# Fitting an antibody to the helical face of an acylphosphatase

The binder, an antibody Fv, covers a helical face of acylphosphatase from Vagococcus acidifermentans, along with a neighboring strand and the N-terminal tail. Hydrophobic side chains lie among charged and polar ones on this surface. All structures and binding effects described here are computed predictions, not measurements.

Target sequence: MPDFPETELIAKRLIFSGNVQGVGFRQQFSLIAKKVGVTGWVRNLPDGRVESLVQGTEEKIAFLISYMQQQKRLFIRDVAEEQRDVSSELSHFSILY

Starting binder: VH: QVQLVQSGAEVKKPGSSVKVSCKASGGSILVYKISWVRQAPGQGLEWMGWINLFDDKTNYAQKFQGRVIITADESSNTAYMELNSLKSEDTAVYYCAKTTPIPTRLRGTRYYDIINIWGQGTMVTVSS VL: DIVLTQTPLSLPVSLGDQASISCRSSQSLLDSNGDTNLHWYLQKPGQSPKLLIYKVSNRLSGVPDRFSGSGSGTDFTLKISRVEAEDLGVYFCSQTDEGGRVTFGAGTKLELK

The two are predicted to dock like this:
């Protein structure tokens, strides 16, 4: 529950709503993901939201989301999470345009 | 499983400083905050502050602002708390604790930091 | 800073009693997202504190269902339906504000009569 003892890889699709485009979100998200060892990608959606596919341990993914939510210059109103299958093809983290 | 192991008890004189270490095992301190909480004999818990090693940001309780320095070292997976200008009222057990982001399950996901796993404590005695 | 006031400071009980511990905050703990970050810890004699209940009412895995938390706004309660010997110790409420700052109540000592 509050403790993440498992080291198992999981994957999630994330949708961030709020004031999340044009504020350096993708660059910061990618930087953090790379440093903590989360793989996948992040991109802007045409409707103003940000979409990401993240793969890593649950603790690393939770840290990434929580850290972004704590950034004062970003206004993240909501984060939708959907389980996805782990893929061995996700070996790095990219910004998609 | 994360375990936090603290350095041993210390006896200090008034006016000196103490630096307590907190070594984490079973997980990297990069992906959570380390809090420091003290407890004087027979007294309650006082939060002193935390460090987020990822960005080296700290947050100190107002009472300790200017006297406490919290640091961490990624290579040794160790956090430190230094308390300066010690007085007899600083005699206490000093705990480090893992602060873990926890998701809400009631609506769109938001993560909240909660102090969960505690070290064994370090007794610091300040006496002349 | 947010002040948490616990009552009573000492709660003598017999084993099998129901126990109720109050925590009152100096201001509403309802945050801008509609969540309440009030938590309960137990510190048994000679041990470090341990988390029992987070966000008002969520029991940590392994915590017996005789423990329940409730409340909102400024008033919160921890209840133990039937006290067992292992439940004795000092109970602390705690809050984390939106800036990440933490405060604790003074504690309630649950002890045998």
């Amino acid at each position: 529950m509050p403790d993440f003892p498992e080291t198992e890889l999981i994957a999630k699709r994330l949708i961030f709503s709020g004031n999340v485009q044009g504020v350096g979100f993708r660059q910061q998200f990618s930087l953090i993901a790379k440093k903590v060892g989360v793989t996948g990608w992040v991109r802007n959606l045409p409707d103003g939201r940000v979409e990401s596919l993240v793969q890593g341990t649950e603790e690393k993914i939770a840290f990434l989301i929580s850290y972004m939510q704590q950034q004062k210059r970003l206004f993240i109103r909501d984060v939708a999470e959907e389980q996805r299958d782990v893929s061995s093809e996700l070996s790095h983290f990219s910004i998609l345009y | 499983q994360v375990q936090l192991v603290q350095s041993g008890a210390e006896v200090k004189k008034p006016g000196s400083s103490v630096k307590v270490s907190c070594k984490a095992s079973g997980g990297s301190i990069l992906v959570y905050k380390i809090s420091w909480v003290r407890q004087a004999p027979g007294q309650g818990l006082e939060w002193m502050g935390w460090i987020n090693l990822f960005d080296d940001k700290t947050n100190y309780a107002q009472k300790f602002q200017g006297r406490v320095i919290i640091t961490a070292d990624e290579s040794s997976n160790t956090a430190y708390m230094e308390l300066n200008s010690l007085k007899s009222e600083d005699t206490a057990v000093y705990y480090c604790a893992k602060t873990t982001p926890i998701p809400t399950r009631l609506r769109g996901t938001r993560y909240y930091d909660i102090i969960n796993i505690w070290g064994q404590g370090t007794m610091v005695t300040v006496s002349s | 800073d947010i002040v948490l006031t616990q009552t009573p400071l000492s709660l003598p009980v017999s084993l099998g009693d129901q126990a109720s511990i109050s925590c009152r905050s100096s201001q509403s703990l309802l945050d801008s997202n509609g969540d309440t970050n009030l938590h309960w810890y137990l510190q048994k004699p000679g041990q470090s504190p341990k988390l029992l209940i987070y966000k008002v009412s969520n029991r940590l895995s392994g915590v017996p269902d005789r423990f329940s938390g409730s409340g909102s706004g400024t008033d919160f309660t921890l209840k133990i339906s039937r006290v067992e010997a292992e439940d004795l110790g000092v109970y602390f409420c705690s809050q984390t504000d939106e800036g990440g700052r933490v405060t604790f109540g003074a504690g309630t000592k649950l002890e045998l009569k």

Binder residues are marked VH or VL, and unmarked residues belong to the target. Numbering runs sequentially along each chain, not by an antibody scheme. Each step edits the baseline, the best design so far.

## The helices and the neighboring strand

Q: VH Leu30 grazes Lys35, Val36 and Phe63, while VL Tyr54 has no lasting target contact. What does VH Leu30Asp + VL Tyr54Lys do?

A: Predicted binding is weaker, and the baseline stays. VH Asp30 forms a salt bridge with Lys60, VL Lys54 hydrogen-bonds to the Asp3 backbone, and packing along the tail rearranges. The new polar contacts may not repay the cost of stripping water from the charges.

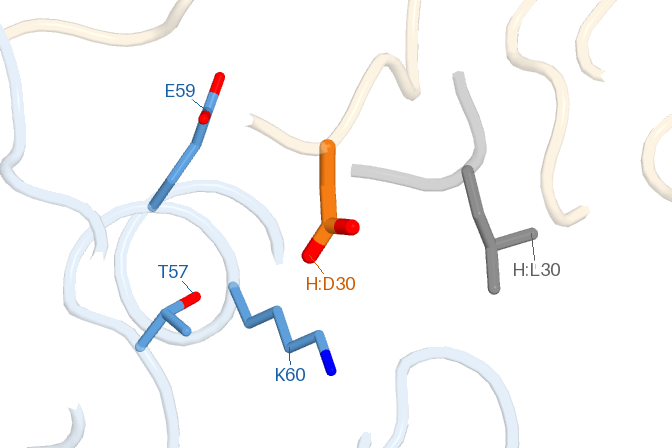
VH Leu30Asp, with the old side chain (gray) overlaid on the pose of the new one (orange), near target Thr57, Glu59 and Lys60 (blue). Dashes in these pictures mark polar contacts in a single prediction; the text counts only contacts that most of the models share.

Q: VH Arg110, in CDR-H3, hydrogen-bonds to the Ile76 backbone. How does VH Arg110Gly fare?

A: It is predicted to destabilize the complex and is dropped. The glycine only brushes Gln69, the binder shifts, and the losses include the backbone hydrogen bond between VH Thr109 and Val79. Arginine probably helps hold the loop against the strand.

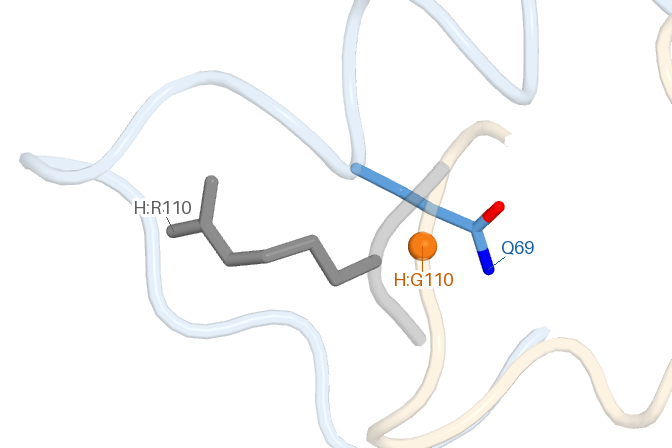
VH Arg110Gly near Gln69, with the old binder overlaid on the new pose.

Q: VH Val31 rests against Val36, Glu59 and Phe63, and VH Pro101 against Ala62 and Ser66. What follows from VH Val31Ile + VH Pro101Ile?

A: Predicted binding is about the same, so the baseline stands. VH Ile31 adds Lys60, VH Ile101 moves onto Phe63, and VH Tyr32 hydrogen-bonds to Glu59. However, the binder shifts and loses hydrogen bonds to Tyr67 and Val79, so gains and losses may cancel.

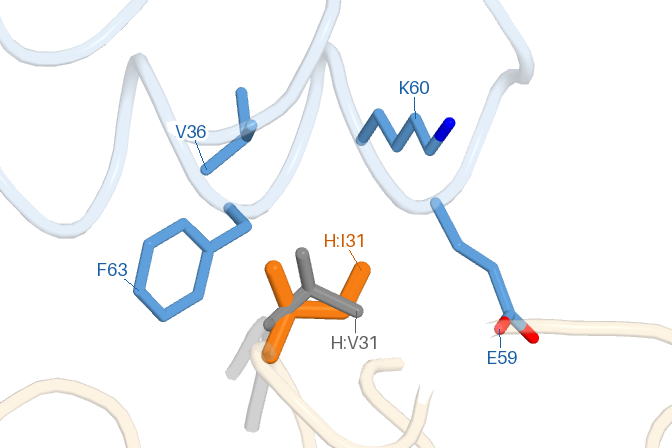
VH Val31Ile with Val36, Glu59, Lys60 and Phe63.

Q: VH Lys98 forms salt bridges with Asp3 and Glu59. What is the effect of VH Lys98Leu?

A: Expected affinity hardly changes, and the edit is not kept. Leucine finds no regular partner, while VH Tyr32 picks up a hydrogen bond to Glu59. That bond may compensate, or the bridges may be worth little in competition with water.

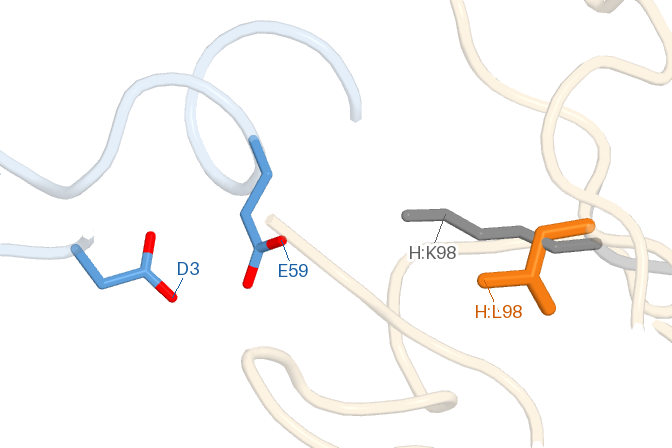
VH Lys98Leu with Asp3 and Glu59.

Q: VH Thr109 lies against Glu81 and hydrogen-bonds through its backbone to Gln69 and Val79, while VH Leu30 skims the helices. What about VH Leu30Arg + VH Thr109Arg?

A: The pair is computed to be unfavorable and is set aside. VH Arg30 hydrogen-bonds to the Lys35 backbone, but VH Arg109 merely grazes Gln69. Beta-branched threonine may favor the extended backbone that pairs with the strand, although neither edit is tested alone.

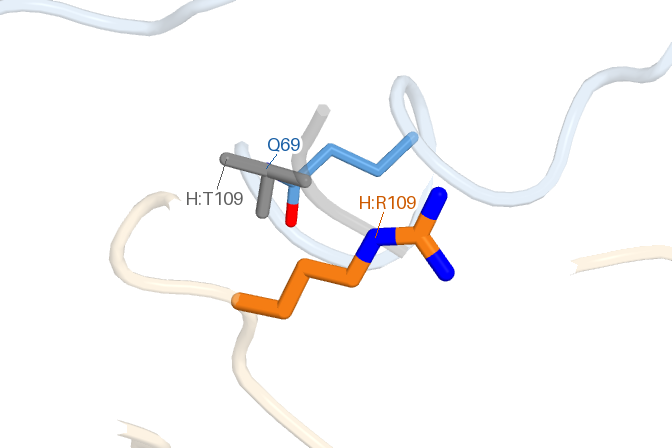
VH Thr109Arg near Gln69, with the old binder overlaid on the new pose.

## The hydrophobic patch and its surroundings

Q: In CDR-H1, VH Val31 sits on Val36, Glu59 and Phe63, and VH Lys33 just reaches Gln70. What does VH Val31Trp + VH Lys33Thr bring?

A: Predicted binding is much weaker, and both edits are discarded. The binder cannot be placed reliably, so contacts offer no explanation. Tryptophan may simply be too large for the space valine occupies.

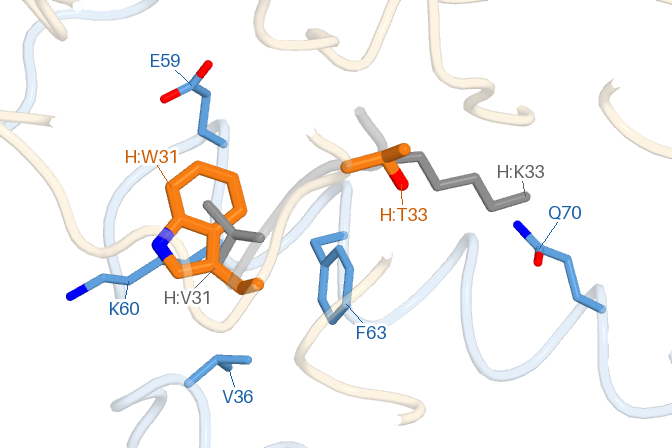
VH Val31Trp + VH Lys33Thr with Val36, Glu59, Lys60, Phe63 and Gln70.

Q: VH Phe54 nestles among Ile32, Lys35, Val36, Phe63 and Tyr67. VH Tyr111 covers Ala62, Ile65 and Ser66 and hydrogen-bonds to Gln69 and Glu81. How does VH Phe54Trp + VH Tyr111Leu compare?

A: It is expected to reduce affinity sharply, and the baseline remains. The modelled arrangement is too uncertain to interpret. Enlarging one ring and removing the other plausibly spoils a close fit, but their effects cannot be separated.

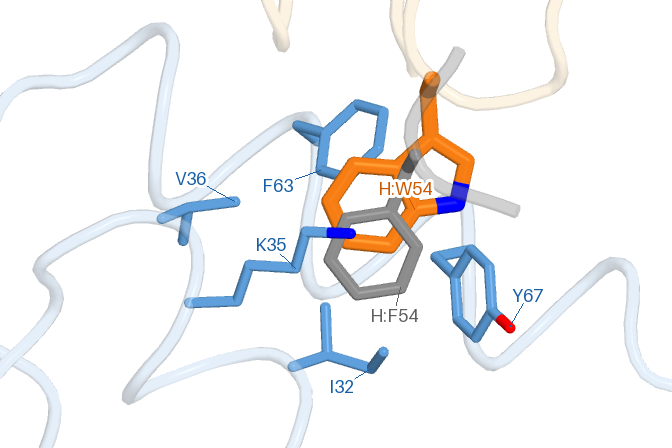
VH Phe54Trp with Ile32, Lys35, Val36, Phe63 and Tyr67.

Q: VH Thr58, in CDR-H2, makes no sustained contact with the target. What happens with VH Thr58Ala?

A: The edit is computed to be roughly neutral and is not adopted. Alanine does not engage the target either, which likely explains the indifference.

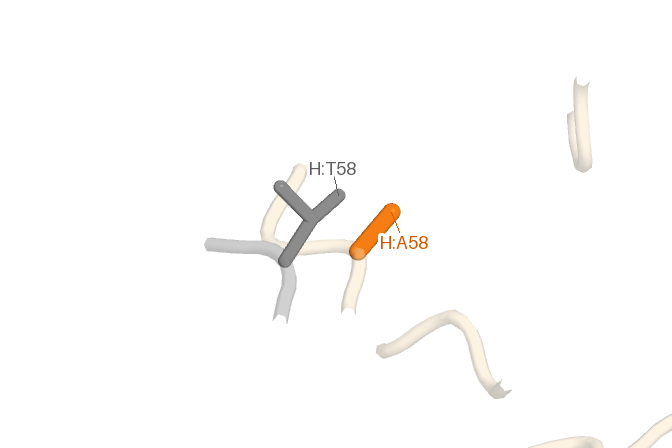
VH Thr58Ala, with no target residue near enough to draw.

Q: VH Val31 leans on the helices, and VH Thr109 pairs with Val79 beside Glu81. Where does VH Val31Trp + VH Thr109Tyr lead?

A: It is predicted to destabilize the complex greatly and is left behind. No dependable structure emerges. Both designs carrying VH Trp31 behave this way, which suggests crowding there, though the tyrosine could also contribute.

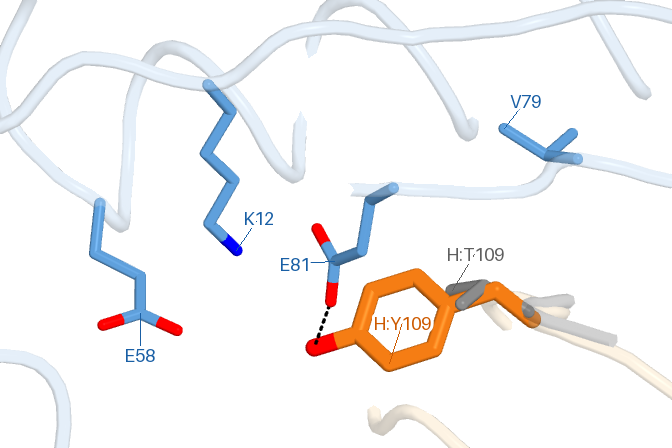
VH Thr109Tyr with Lys12, Glu58, Val79 and Glu81.

## The rim and the contacts around Tyr67

Q: Neither VH Thr99 in CDR-H3 nor VL Gly99 in CDR-L3 touches the target consistently. What comes of VH Thr99Ser + VL Gly99Asp?

A: Predicted binding is stronger, and this becomes the baseline. Neither new residue makes a stable contact, and VH Pro101 leaves Ser66, so the contacts do not explain the gain. Attraction between VL Asp99 and nearby Lys72 is one possibility.

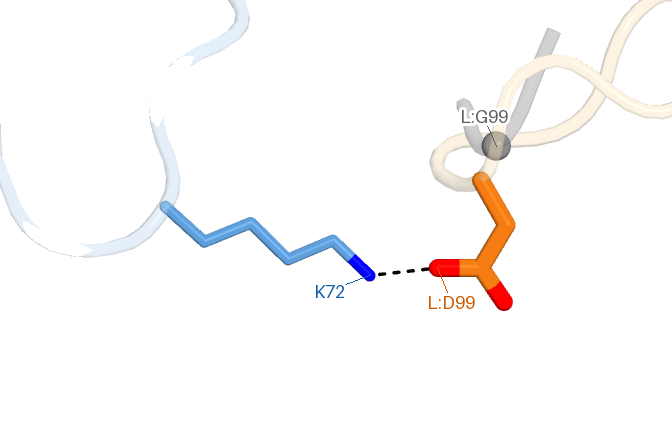
VL Gly99Asp with Lys72.

Q: VH Phe54 fills the patch around Phe63 and Tyr67, with a hydrogen bond from its backbone to Lys35. VH Asp113 hydrogen-bonds to Ser66 and Gln70. What does VH Phe54Asn + VH Asp113Leu do?

A: The pair is computed to be highly unfavorable and is rejected. There is no trustworthy placement to inspect. Either mismatch could matter: a small polar residue on a hydrophobic patch, or a nonpolar one facing hydrogen-bond partners.

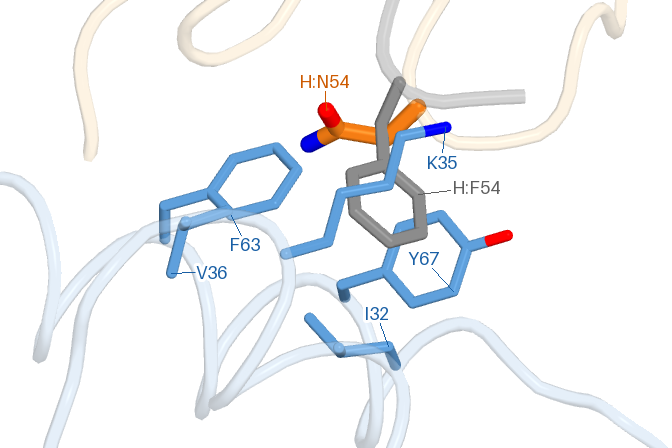
VH Phe54Asn, overlaid on the earlier design's pose, with Ile32, Lys35, Val36, Phe63 and Tyr67.

Q: VH Asn52 lightly touches Phe63 and Tyr67, while VH Asp55 rests on Tyr67 and hydrogen-bonds to it. How does VH Asn52Thr + VH Asp55Ile turn out?

A: Predicted binding is far weaker, so the baseline holds. VH Thr52 brushes only Phe63, and VH Ile55 still meets Tyr67 but without the hydrogen bond. Leaving the tyrosine hydroxyl unpartnered may account for part of the loss.

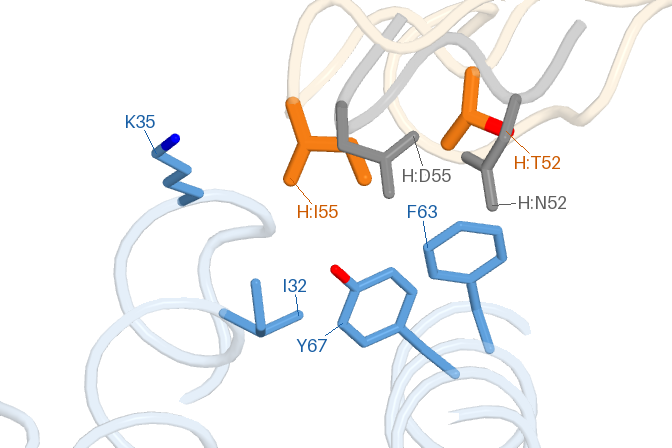
VH Asn52Thr + VH Asp55Ile with Ile32, Lys35, Phe63 and Tyr67.

## The surfaces facing CDR-L1 and CDR-H1

Q: VL Asn33 has no regular partner on the target. What is the effect of VL Asn33Tyr?

A: This edit is expected to enhance affinity and joins the baseline. The tyrosine just reaches Ile76, while VH Thr100 loses contact with Phe4. The larger ring may begin to cover the hydrophobic loop residues Phe75 and Ile76, though the contact is faint.

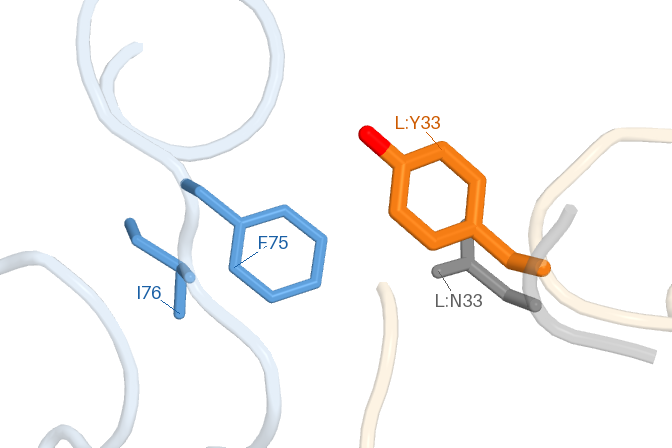
VL Asn33Tyr with Phe75 and Ile76.

Q: VH Tyr32 grazes Glu59, and VH Ile102 grazes Pro2. What follows from VH Tyr32Asn + VH Ile102Val?

A: Predicted binding is essentially unchanged, and neither edit is retained. VH Asn32 hydrogen-bonds to Glu59, VH Val102 settles on Pro2, and the VH Gly108 backbone bonds to Asp78. VH Phe54 loses Val36, perhaps offsetting these gains.

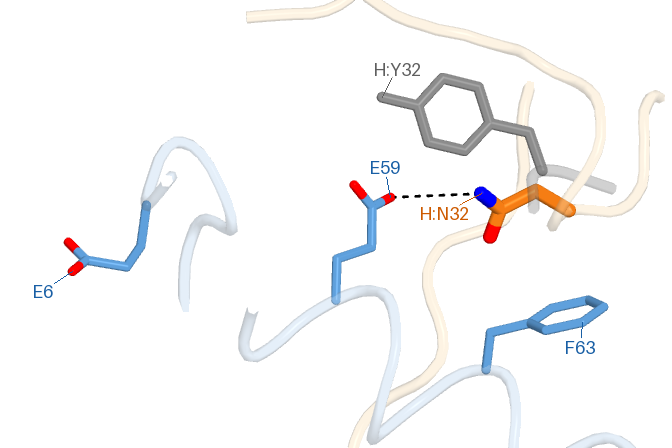
VH Tyr32Asn with Glu6, Glu59 and Phe63.

Q: VH Val31 now contacts Val36 and Phe63, and VH Asn52 skims Phe63 and Tyr67. How does VH Val31Leu + VH Asn52Leu fare?

A: The pair is predicted to stabilize the complex and is carried forward. VH Leu31 extends to Glu59 and Lys60, and VH Leu52 sits against both aromatic rings. Fuller hydrophobic packing probably outweighs losses such as the salt bridge from VH Lys98 to Glu59, but neither leucine can be credited alone.

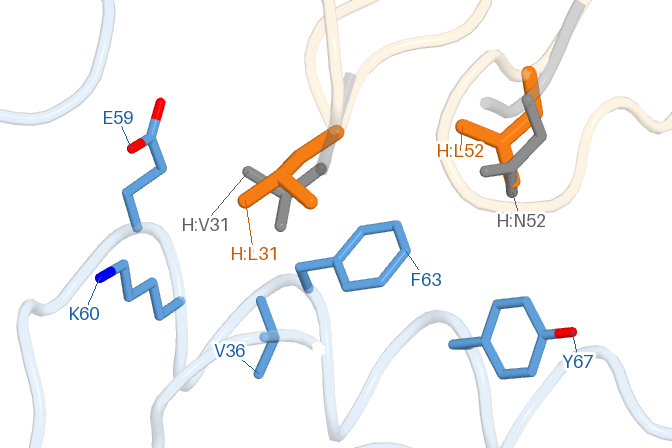
VH Val31Leu + VH Asn52Leu with Val36, Glu59, Lys60, Phe63 and Tyr67.

## The whole interface

The best design is VH Val31Leu + VH Asn52Leu + VH Thr99Ser + VL Asn33Tyr + VL Gly99Asp, with predicted binding far stronger than at the start. In its confidently modelled interface, VL Tyr33 lies against Phe75 and VL Asp99 forms a salt bridge with Lys72.

Final binder: VH: QVQLVQSGAEVKKPGSSVKVSCKASGGSILLYKISWVRQAPGQGLEWMGWILLFDDKTNYAQKFQGRVIITADESSNTAYMELNSLKSEDTAVYYCAKSTPIPTRLRGTRYYDIINIWGQGTMVTVSS VL: DIVLTQTPLSLPVSLGDQASISCRSSQSLLDSYGDTNLHWYLQKPGQSPKLLIYKVSNRLSGVPDRFSGSGSGTDFTLKISRVEAEDLGVYFCSQTDEDGRVTFGAGTKLELK

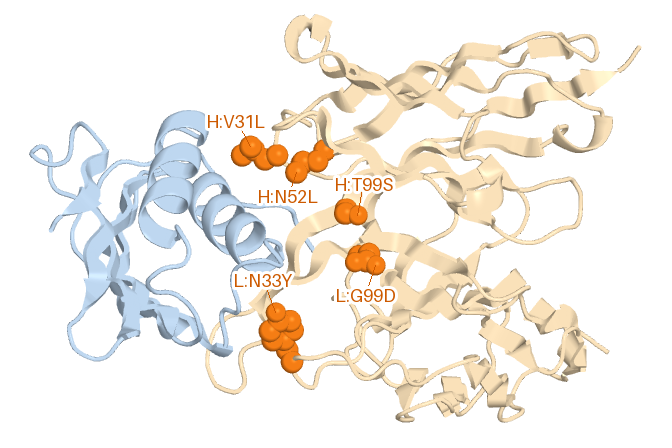
The final complex, with the target pale blue, the binder pale orange and the changed side chains as orange spheres.

The predictions favor close hydrophobic cover of Val36, Phe63 and Tyr67, supplied by VH Phe54 and the pair VH Leu31 and VH Leu52. They also favor keeping polar partners alongside: VH Asp55 for Tyr67 and VH Asp113 for Gln70. In CDR-H3, the preferred designs retain VH Thr109 paired with the strand, VH Arg110 bonded to the Ile76 backbone and aromatic VH Tyr111 on the helix. At the rim, they carry an aromatic ring near Phe75 and, together with VH Ser99, an acidic residue near Lys72. Of these preferences, only VH Arg110 and VL Tyr33 rest on single edits.

The predictions argue against designs with tryptophan at VH position 31, a charge at VH position 30, a replacement for VH Phe54 or a loosened grip on the strand. An extra salt bridge or hydrogen bond does not by itself ensure stronger predicted binding, so weigh each new contact against those it displaces.